# Mutating a minibinder at the strand edges of CsgH

The starting design was a 66-residue minibinder, modelled with its second and third strands lying against two strands of CsgH, a curli-like amyloid fiber formation chaperone from Bradyrhizobium sp.

Target sequence: MAIGCRIGVTAEGEAIRIDAIASSRKDASGRYRLDIKKASAGGASHNIQSGEFNLEANSEKILSTTFLGASDAGHFEVRLVLDSDSGSVSCVSP

Starting binder: MTIKVILPDDSTNIFDLDEGAEVTVETGGFKIRIKRPKPNSPVEVTIDSDTVKAEGKNVKIIVEYA

The predicted pose of the binder on its target:
């Protein structure tokens, strides 16, 4: 598969950083969809992000960075789907 | 409440909010902050440095270059 999908999760102070990452061994373009659901004592939300991506061969790119609160740790789900002219991949976190 | 933000490159962010929520998204060169500080309060939507308050069931925000 020429394209790859990765979700980075990092604790940064009082926030949780979520990076949606696309990579490719070849020049690639397509569309992405990112679903982030959270439900904690402070509330519930569902964020759906979508857009286009363009990658040069042997590169990777952060499509978006989303910040949630520290209280959301252990209370969120993330799914990233990449659809390109050469195929589709998806990944989840956790 | 549902808030849809459409950026100039036609990328979209849809936020479906119940209560007290804060989410920040950085994408496409924009920073989108959604903040509802209390139940039943208007939602503050910040795009980079511009803030609007949203109320209702379905809100659409279209972002354009100046």
């Amino acid at each position: 598969m020429a394209i790859g999908c990765r979700i980075g999760v990092t604790a940064e102070g009082e926030a949780i950083r979520i990076d949606a990452i696309a990579s490719s061994r070849k020049d690639a373009s397509g569309r992405y969809r990112l679903d982030i659901k959270k439900a904690s004592a402070g509330g519930a939300s569902h964020n759906i992000q979508s857009g286009e991506f363009n990658l040069e061969a042997n590169s990777e790119k952060i499509l978006s960075t989303t910040f949630l609160g520290a209280s959301d740790a252990g209370h969120f789900e993330v799914r990233l789907v990449l659809d390109s002219d050469s195929g589709s991949v998806s990944c989840v976190s956790p | 409440m549902t808030i849809k933000v459409i950026l100039p490159d036609d990328s979209t962010n849809i936020f479906d909010l119940d209560e007290g929520a804060e989410v920040t998204v950085e994408t496409g060169g924009f920073k989108i902050r959604i903040k509802r500080p209390k139940p039943n309060s208007p939602v503050e939507v910040t795009i980079d440095s511009d803030t609007v308050k949203a109320e209702g069931k379905n809100v659409k925000i279209i972002v354009e270059y100046a």

Along binder strand 2 and the following loop, Thr12, Ile14, Asp16 and Asp18 made backbone hydrogen bonds with the target's Ser50, Ile48, His46 and Ala44, respectively. On strand 3, Thr24 and Glu26 paired likewise with the target's Phe67 and Thr65. Every structure and binding effect described here was computed, not measured.

Each candidate was built from, and compared with, the incumbent, the best design up to that point.

## L17E/E26D

The L17E/E26D candidate was probably a far weaker binder than the starting design. Leu17 had only grazed the target's Ala44 and Ser45, while Glu26 had paired with Thr65 and leaned on Phe67. The mutant could not be placed reliably, so there were no new contacts to compare. Aspartate is a poor strand former, which may have mattered.

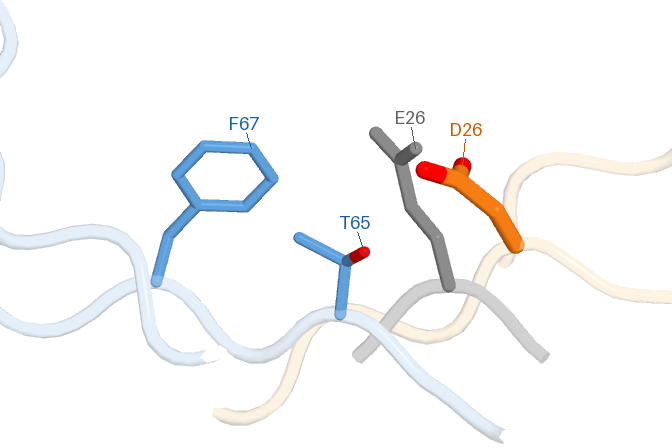
E26D laid onto the earlier pose, with the old side chain gray, the new one orange and target Thr65 and Phe67 blue. The close-ups each come from a single predicted structure, whose polar contacts are dashed; the text counts only contacts that most of the models share.

## S11T/K31R

S11T/K31R looked like a better binder in the predictions and became the incumbent. On strand 2, Thr11 brushed the target's Ser50 and Gly51, as serine had, and also Tyr32. Neither lysine nor arginine at position 31, on strand 4, engaged the target steadily, and binder Thr12 lost a side-chain hydrogen bond to Ser50. Threonine favors strands, but the contacts did not explain the gain.

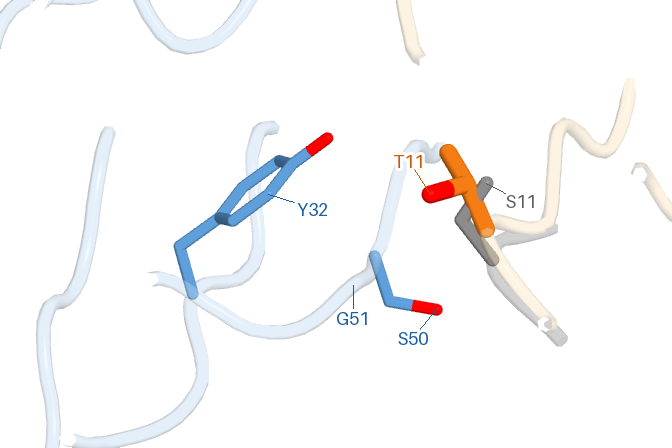
S11T near target Tyr32, Ser50 and Gly51.

## D16E/V23Y

D16E/V23Y was predicted to bind more avidly than the incumbent and replaced it. Glu16 kept the backbone pairing with the target's His46 and added a further hydrogen bond to it. Val23 had rested against the target's Leu68; Tyr23 also reached Lys38, Ser45 and Asn47, and hydrogen-bonded to Ser45. Binder Glu22 gained a backbone hydrogen bond to Lys38, while Val25 let go of Gln49.

Tyrosine's broad ring and hydroxyl plausibly suited this partly polar patch, though the credit could not be divided between the mutations.

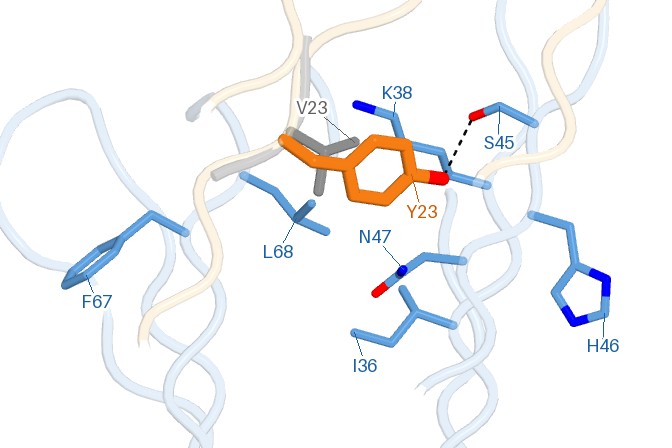
V23Y among target residues including Lys38, Ser45, Asn47 and Leu68.

## E16K/L17I

With E16K/L17I, the computed affinity was much lower than the incumbent's. The binder adopted a different pose, in which neither strand 2 position held on to the target and the bonds to His46 were gone. Either the charge reversal or the branched isoleucine could have unsettled the strand.

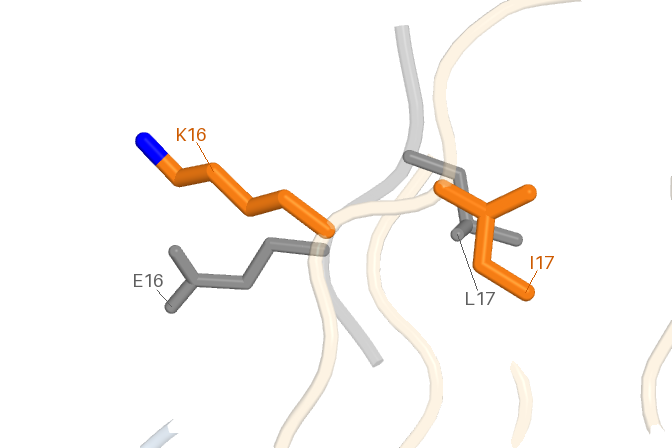
E16K/L17I, with the old binder laid onto the new pose and no target residue close enough to draw.

## F15A/E26W

F15A/E26W was expected to leave the binder far less able to bind. Phe15 had lain against the target's Asn47, which alanine only skimmed. Trp26 retained glutamate's contacts with Thr65 and Phe67, but the pose shifted. Binder Asn13 lost Gln49, Glu16 lost its extra bond to His46, and Tyr23 left Lys38 while gaining a hydrogen bond to Asn47. Removing the phenyl ring may have deprived strand 2 of support.

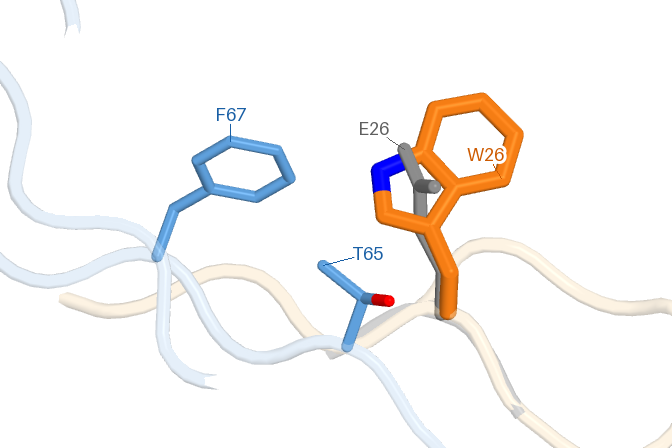
E26W beside target Thr65 and Phe67.

## N13P/D18S

N13P/D18S was probably a much weaker binder than the incumbent. Asn13 had hydrogen-bonded to the target's Asn47 and touched Gln49, and Asp18 had nestled against Gly43 and Ala44. In the new pose, Pro13 made only glancing contacts and Ser18 no lasting ones. Proline lacks a backbone NH and distorts strands, making it a reasonable suspect.

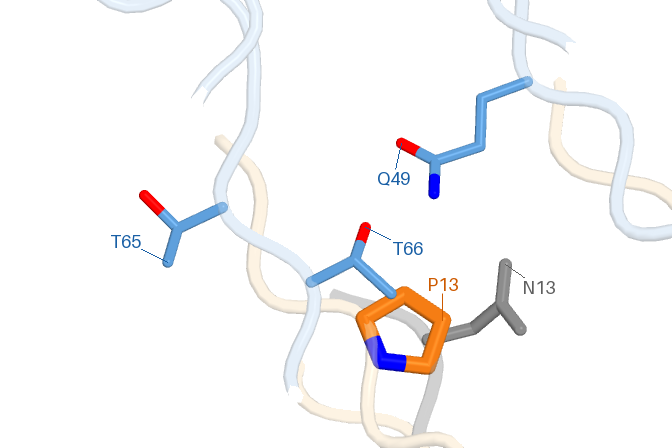
N13P near target Gln49, Thr65 and Thr66, with the old binder laid onto the new pose.

## N13D/E26R

N13D/E26R looked like a worse binder in the model. Arg26 preserved the contacts with the target's Thr65 and Phe67. Asp13 still touched Gln49 but no longer hydrogen-bonded to Asn47. Asparagine's amide can donate a hydrogen bond and a carboxylate cannot, which could explain the decline, although an effect of arginine was not excluded.

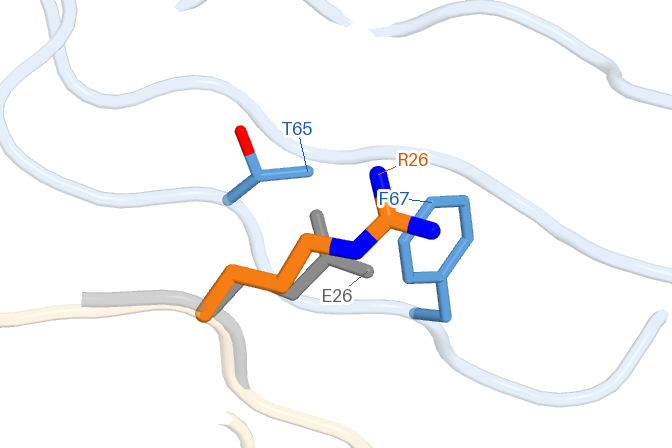
E26R next to target Thr65 and Phe67.

## Y23I/V25I

Y23I/V25I was predicted to bind less avidly than the incumbent. Ile23 touched the target's Asn47, Thr66 and Leu68 but gave up Lys38 and Ser45, including the hydrogen bond. Ile25 added Gln49 to valine's contact with Thr66. That extra packing apparently did not make up for tyrosine's reach and hydroxyl.

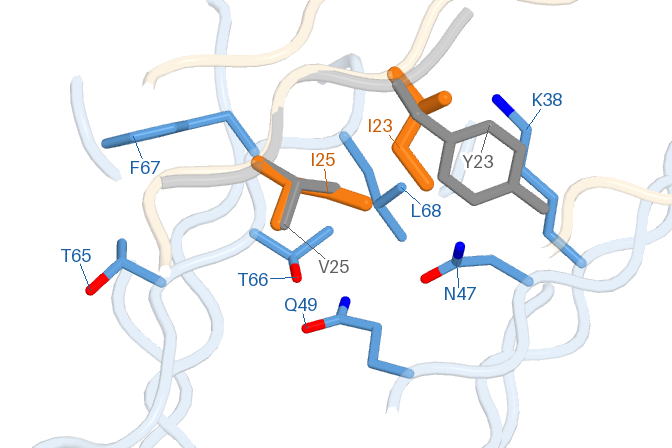
Y23I/V25I among target residues including Lys38, Asn47, Gln49, Thr66 and Leu68.

## T12I/E26D

The modelled affinity of T12I/E26D was far below the incumbent's. The strands exchanged partners: position 12 left the target's Ser50 to pair with Phe67, and position 26 left Thr65 to pair with Ile48. Backbone hydrogen bonds are largely indifferent to sequence, so altered side chains can tip a strand-edge binder into another arrangement.

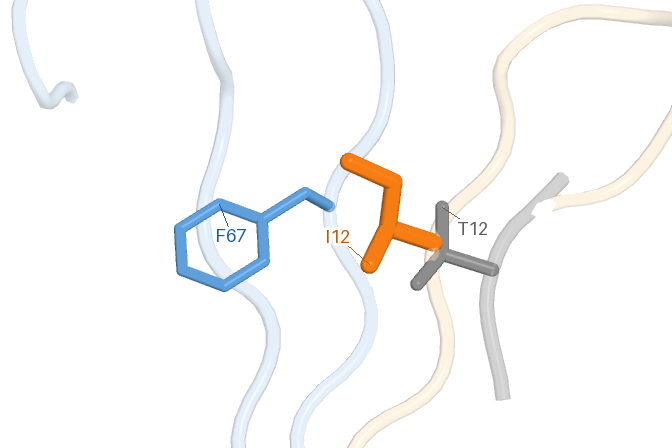
T12I against target Phe67, with the old binder laid onto the new pose.

## D10E/I14V

D10E/I14V was expected to leave the binder about as able to bind, and the incumbent stayed. Glu10, like aspartate, merely brushed the target's Ser50. Val14 kept isoleucine's backbone bonds to Asn47 and Ile48, probably because both side chains are β-branched and favor an extended chain.

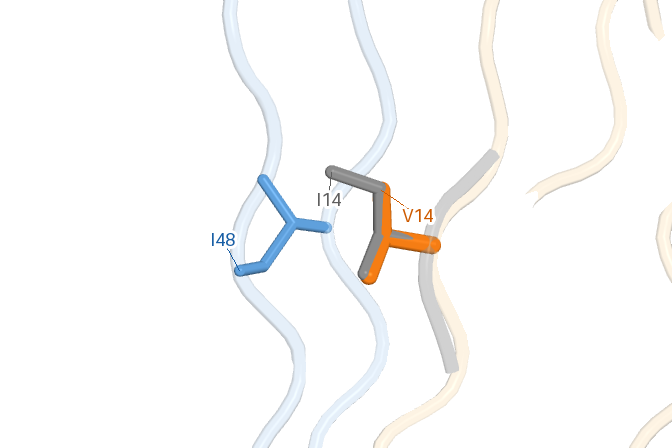
I14V beside target Ile48.

## T24I/E26N

T24I/E26N was probably as good a binder as the incumbent. Ile24 paired with and rested on the target's Phe67, as threonine had. Asn26 no longer reached that ring but kept its backbone pairing with Thr65, suggesting that glutamate's side-chain contact was dispensable.

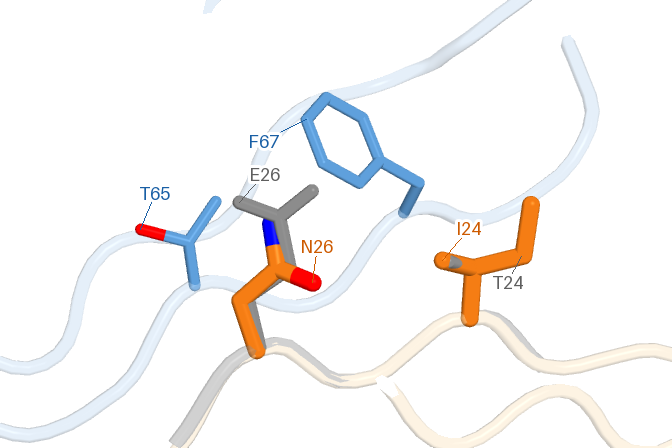
T24I/E26N alongside target Thr65 and Phe67.

## I14E/L17V

I14E/L17V looked like a worse binder in the predictions. Glu14 retained the backbone bonds to the target's Asn47 and Ile48, and Val17 grazed Ala44 and Ser45 as leucine had. Binder Glu16 lost its extra bond to His46. A charge near nonpolar Ile48 may have been unfavorable, but the contacts left the cause open.

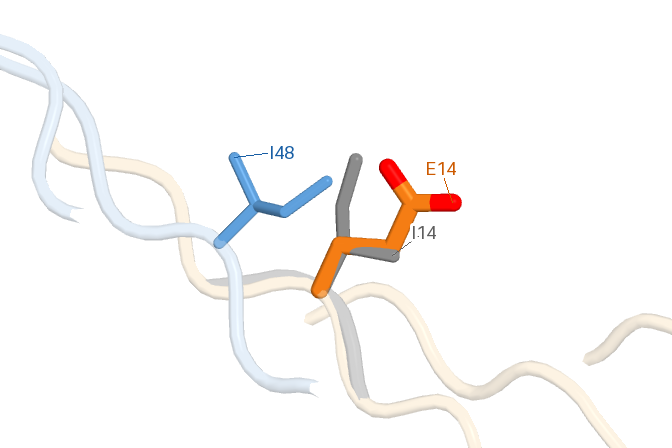
I14E beside target Ile48.

## T24I/E26V

T24I/E26V was predicted to bind about as well as the incumbent. Ile24 again held the target's Phe67, while Val26 lost touch with the ring and stayed paired with Thr65. With the same partner mutation, nonpolar valine and polar asparagine thus seemed interchangeable at position 26.

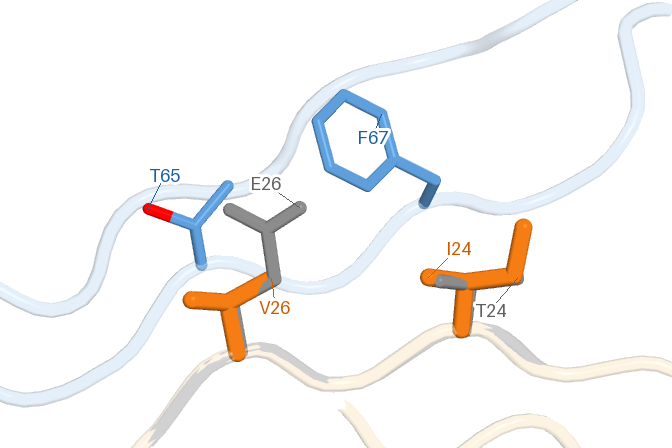
T24I/E26V by target Thr65 and Phe67.

## F15G/E26D

For F15G/E26D, the computed affinity fell far below the incumbent's. Gly15 lost the packing against the target's Asn47, and Asp26 kept Thr65 but not Phe67. Binder Val25 regained Gln49, yet strand 2 loosened: Asn13 lost Gln49, Ile14 its bond to Asn47, and Glu16 its extra bond to His46. This echoed the candidate with alanine at position 15, again suggesting that the ring supported its neighbors.

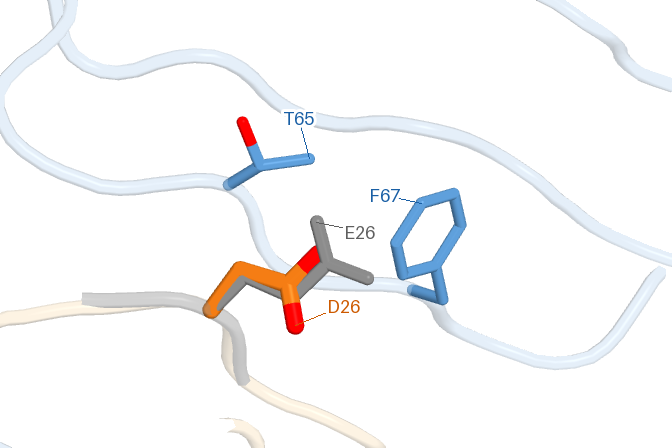
E26D near target Thr65 and Phe67.

## T12F/E26D

T12F/E26D was expected to leave the binder much less able to bind. No dependable pose emerged to show what became of Thr12's pairing with the target's Ser50, or Glu26's with Thr65. Phenylalanine may have been too bulky, but aspartate at position 26 had by now accompanied large predicted losses with several different partners, making it suspect too.

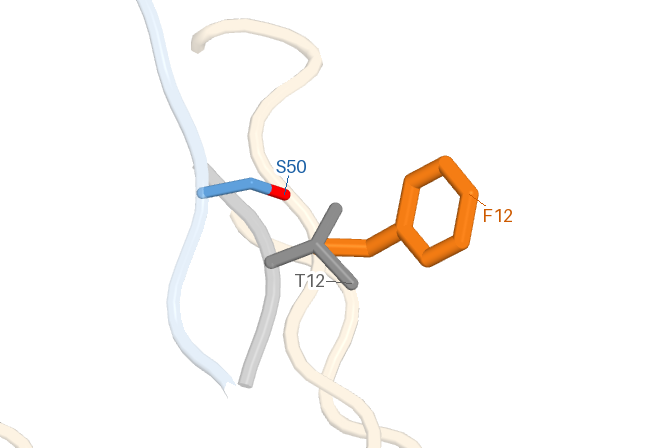
T12F near target Ser50, with the variant laid onto the earlier pose.

## E22D/E26A

E22D/E26A was probably the incumbent's equal as a binder. Asp22 maintained the backbone hydrogen bond to the target's Lys38, and Ala26 paired with Thr65 without reaching Phe67. Since even alanine was tolerated, shortness alone seemed unlikely to explain the trouble associated with Asp26.

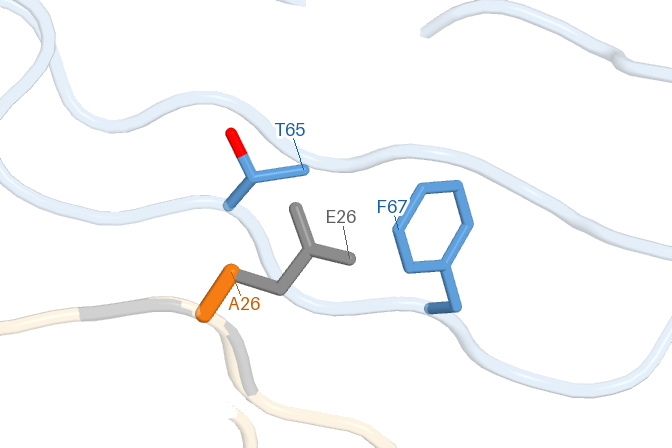
E26A opposite target Thr65 and Phe67.

## E16A/V25P

E16A/V25P looked like a far worse binder in the model. The pose shifted, with Ala16 leaving the target's His46 and Pro25 leaving Thr66, both for faint contacts elsewhere. Binder Asp18 lost its pairing with Ala44, and Thr24 its packing against Phe67. A proline between the paired positions 24 and 26 plausibly deformed strand 3, though alanine may have contributed.

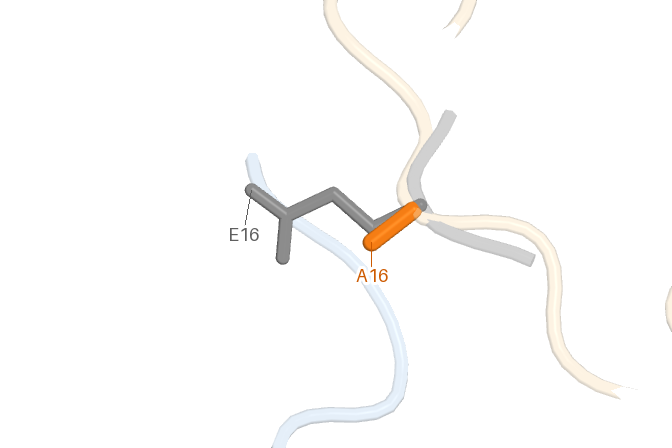
E16A, with the old binder laid onto the new pose and no target residue within drawing range.

## E16I/T24I

E16I/T24I was predicted to bind about as avidly as the incumbent. Ile16 kept the backbone pairing with the target's His46 and replaced glutamate's additional hydrogen bond with packing, while Ile24 preserved the Phe67 contacts. A negative charge at position 16 therefore appeared unnecessary.

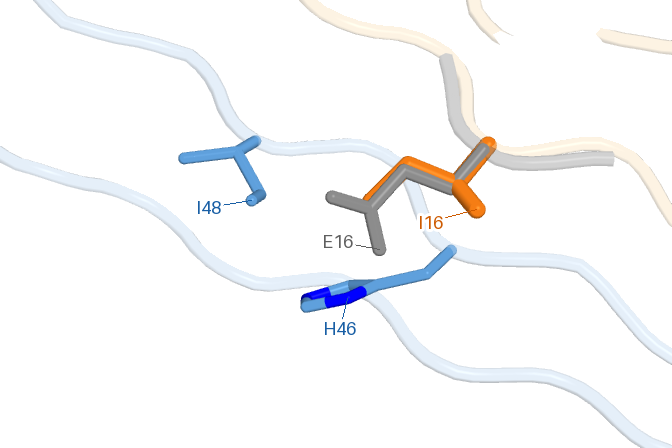
E16I near target His46 and Ile48.

## T24L/E26Q

The modelled affinity of T24L/E26Q was about the same as the incumbent's. Leu24 took over threonine's pairing and packing with the target's Phe67, so β-branching seemed optional there. Gln26 kept the backbone link to Thr65 and lost contact with Phe67, with no evident penalty.

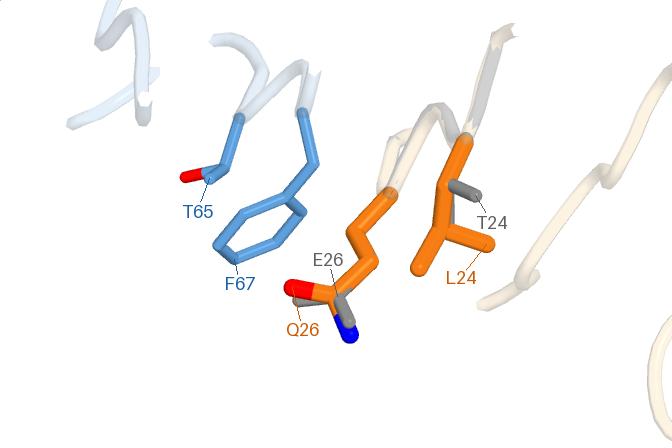
T24L/E26Q facing target Thr65 and Phe67.

## The resulting design

The best design overall carried S11T/D16E/V23Y/K31R. Its interface was predicted with confidence, and it was expected to bind better than the starting design.

Final binder: MTIKVILPDDTTNIFELDEGAEYTVETGGFRIRIKRPKPNSPVEVTIDSDTVKAEGKNVKIIVEYA

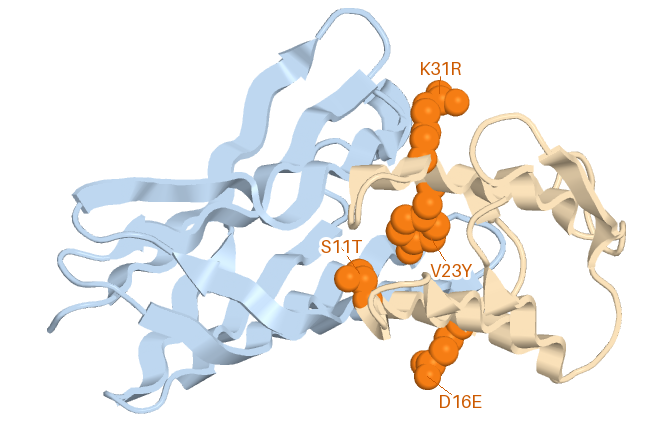
The whole final complex, with the target pale blue, the binder pale orange and side chains that differ from the start as orange spheres.

## What CsgH wants from a binder

The predictions favored two intact binder strands, with positions 12, 14, 16 and 18 paired along the target's Ala44 to Ser50, and positions 24 and 26 paired with Phe67 and Thr65. Binder Thr27, never mutated, extended the interface to Tyr32, Leu63 and Ser64. Because mutations came in pairs, preferences at single positions remained inferences.

Among side chains, the predictions favored tyrosine at 23, spanning the target's Lys38, Ser45, Asn47 and Leu68, together with a hydrogen-bonding asparagine at 13 and a bulky phenylalanine at 15, both facing Asn47. Threonine was preferred at 12 and leucine at 17. Isoleucine or valine suited 14, glutamate or isoleucine suited 16, and threonine, isoleucine or leucine suited 24. Position 26 worked mainly through its backbone and accepted glutamate, glutamine, asparagine, valine or alanine.

The predictions argued against proline in either strand, very small residues at 15, acidic residues at 13 or 14, lysine at 16 and aspartate at 26. The most promising approach was to preserve the strand pairing and add side-chain contacts around it.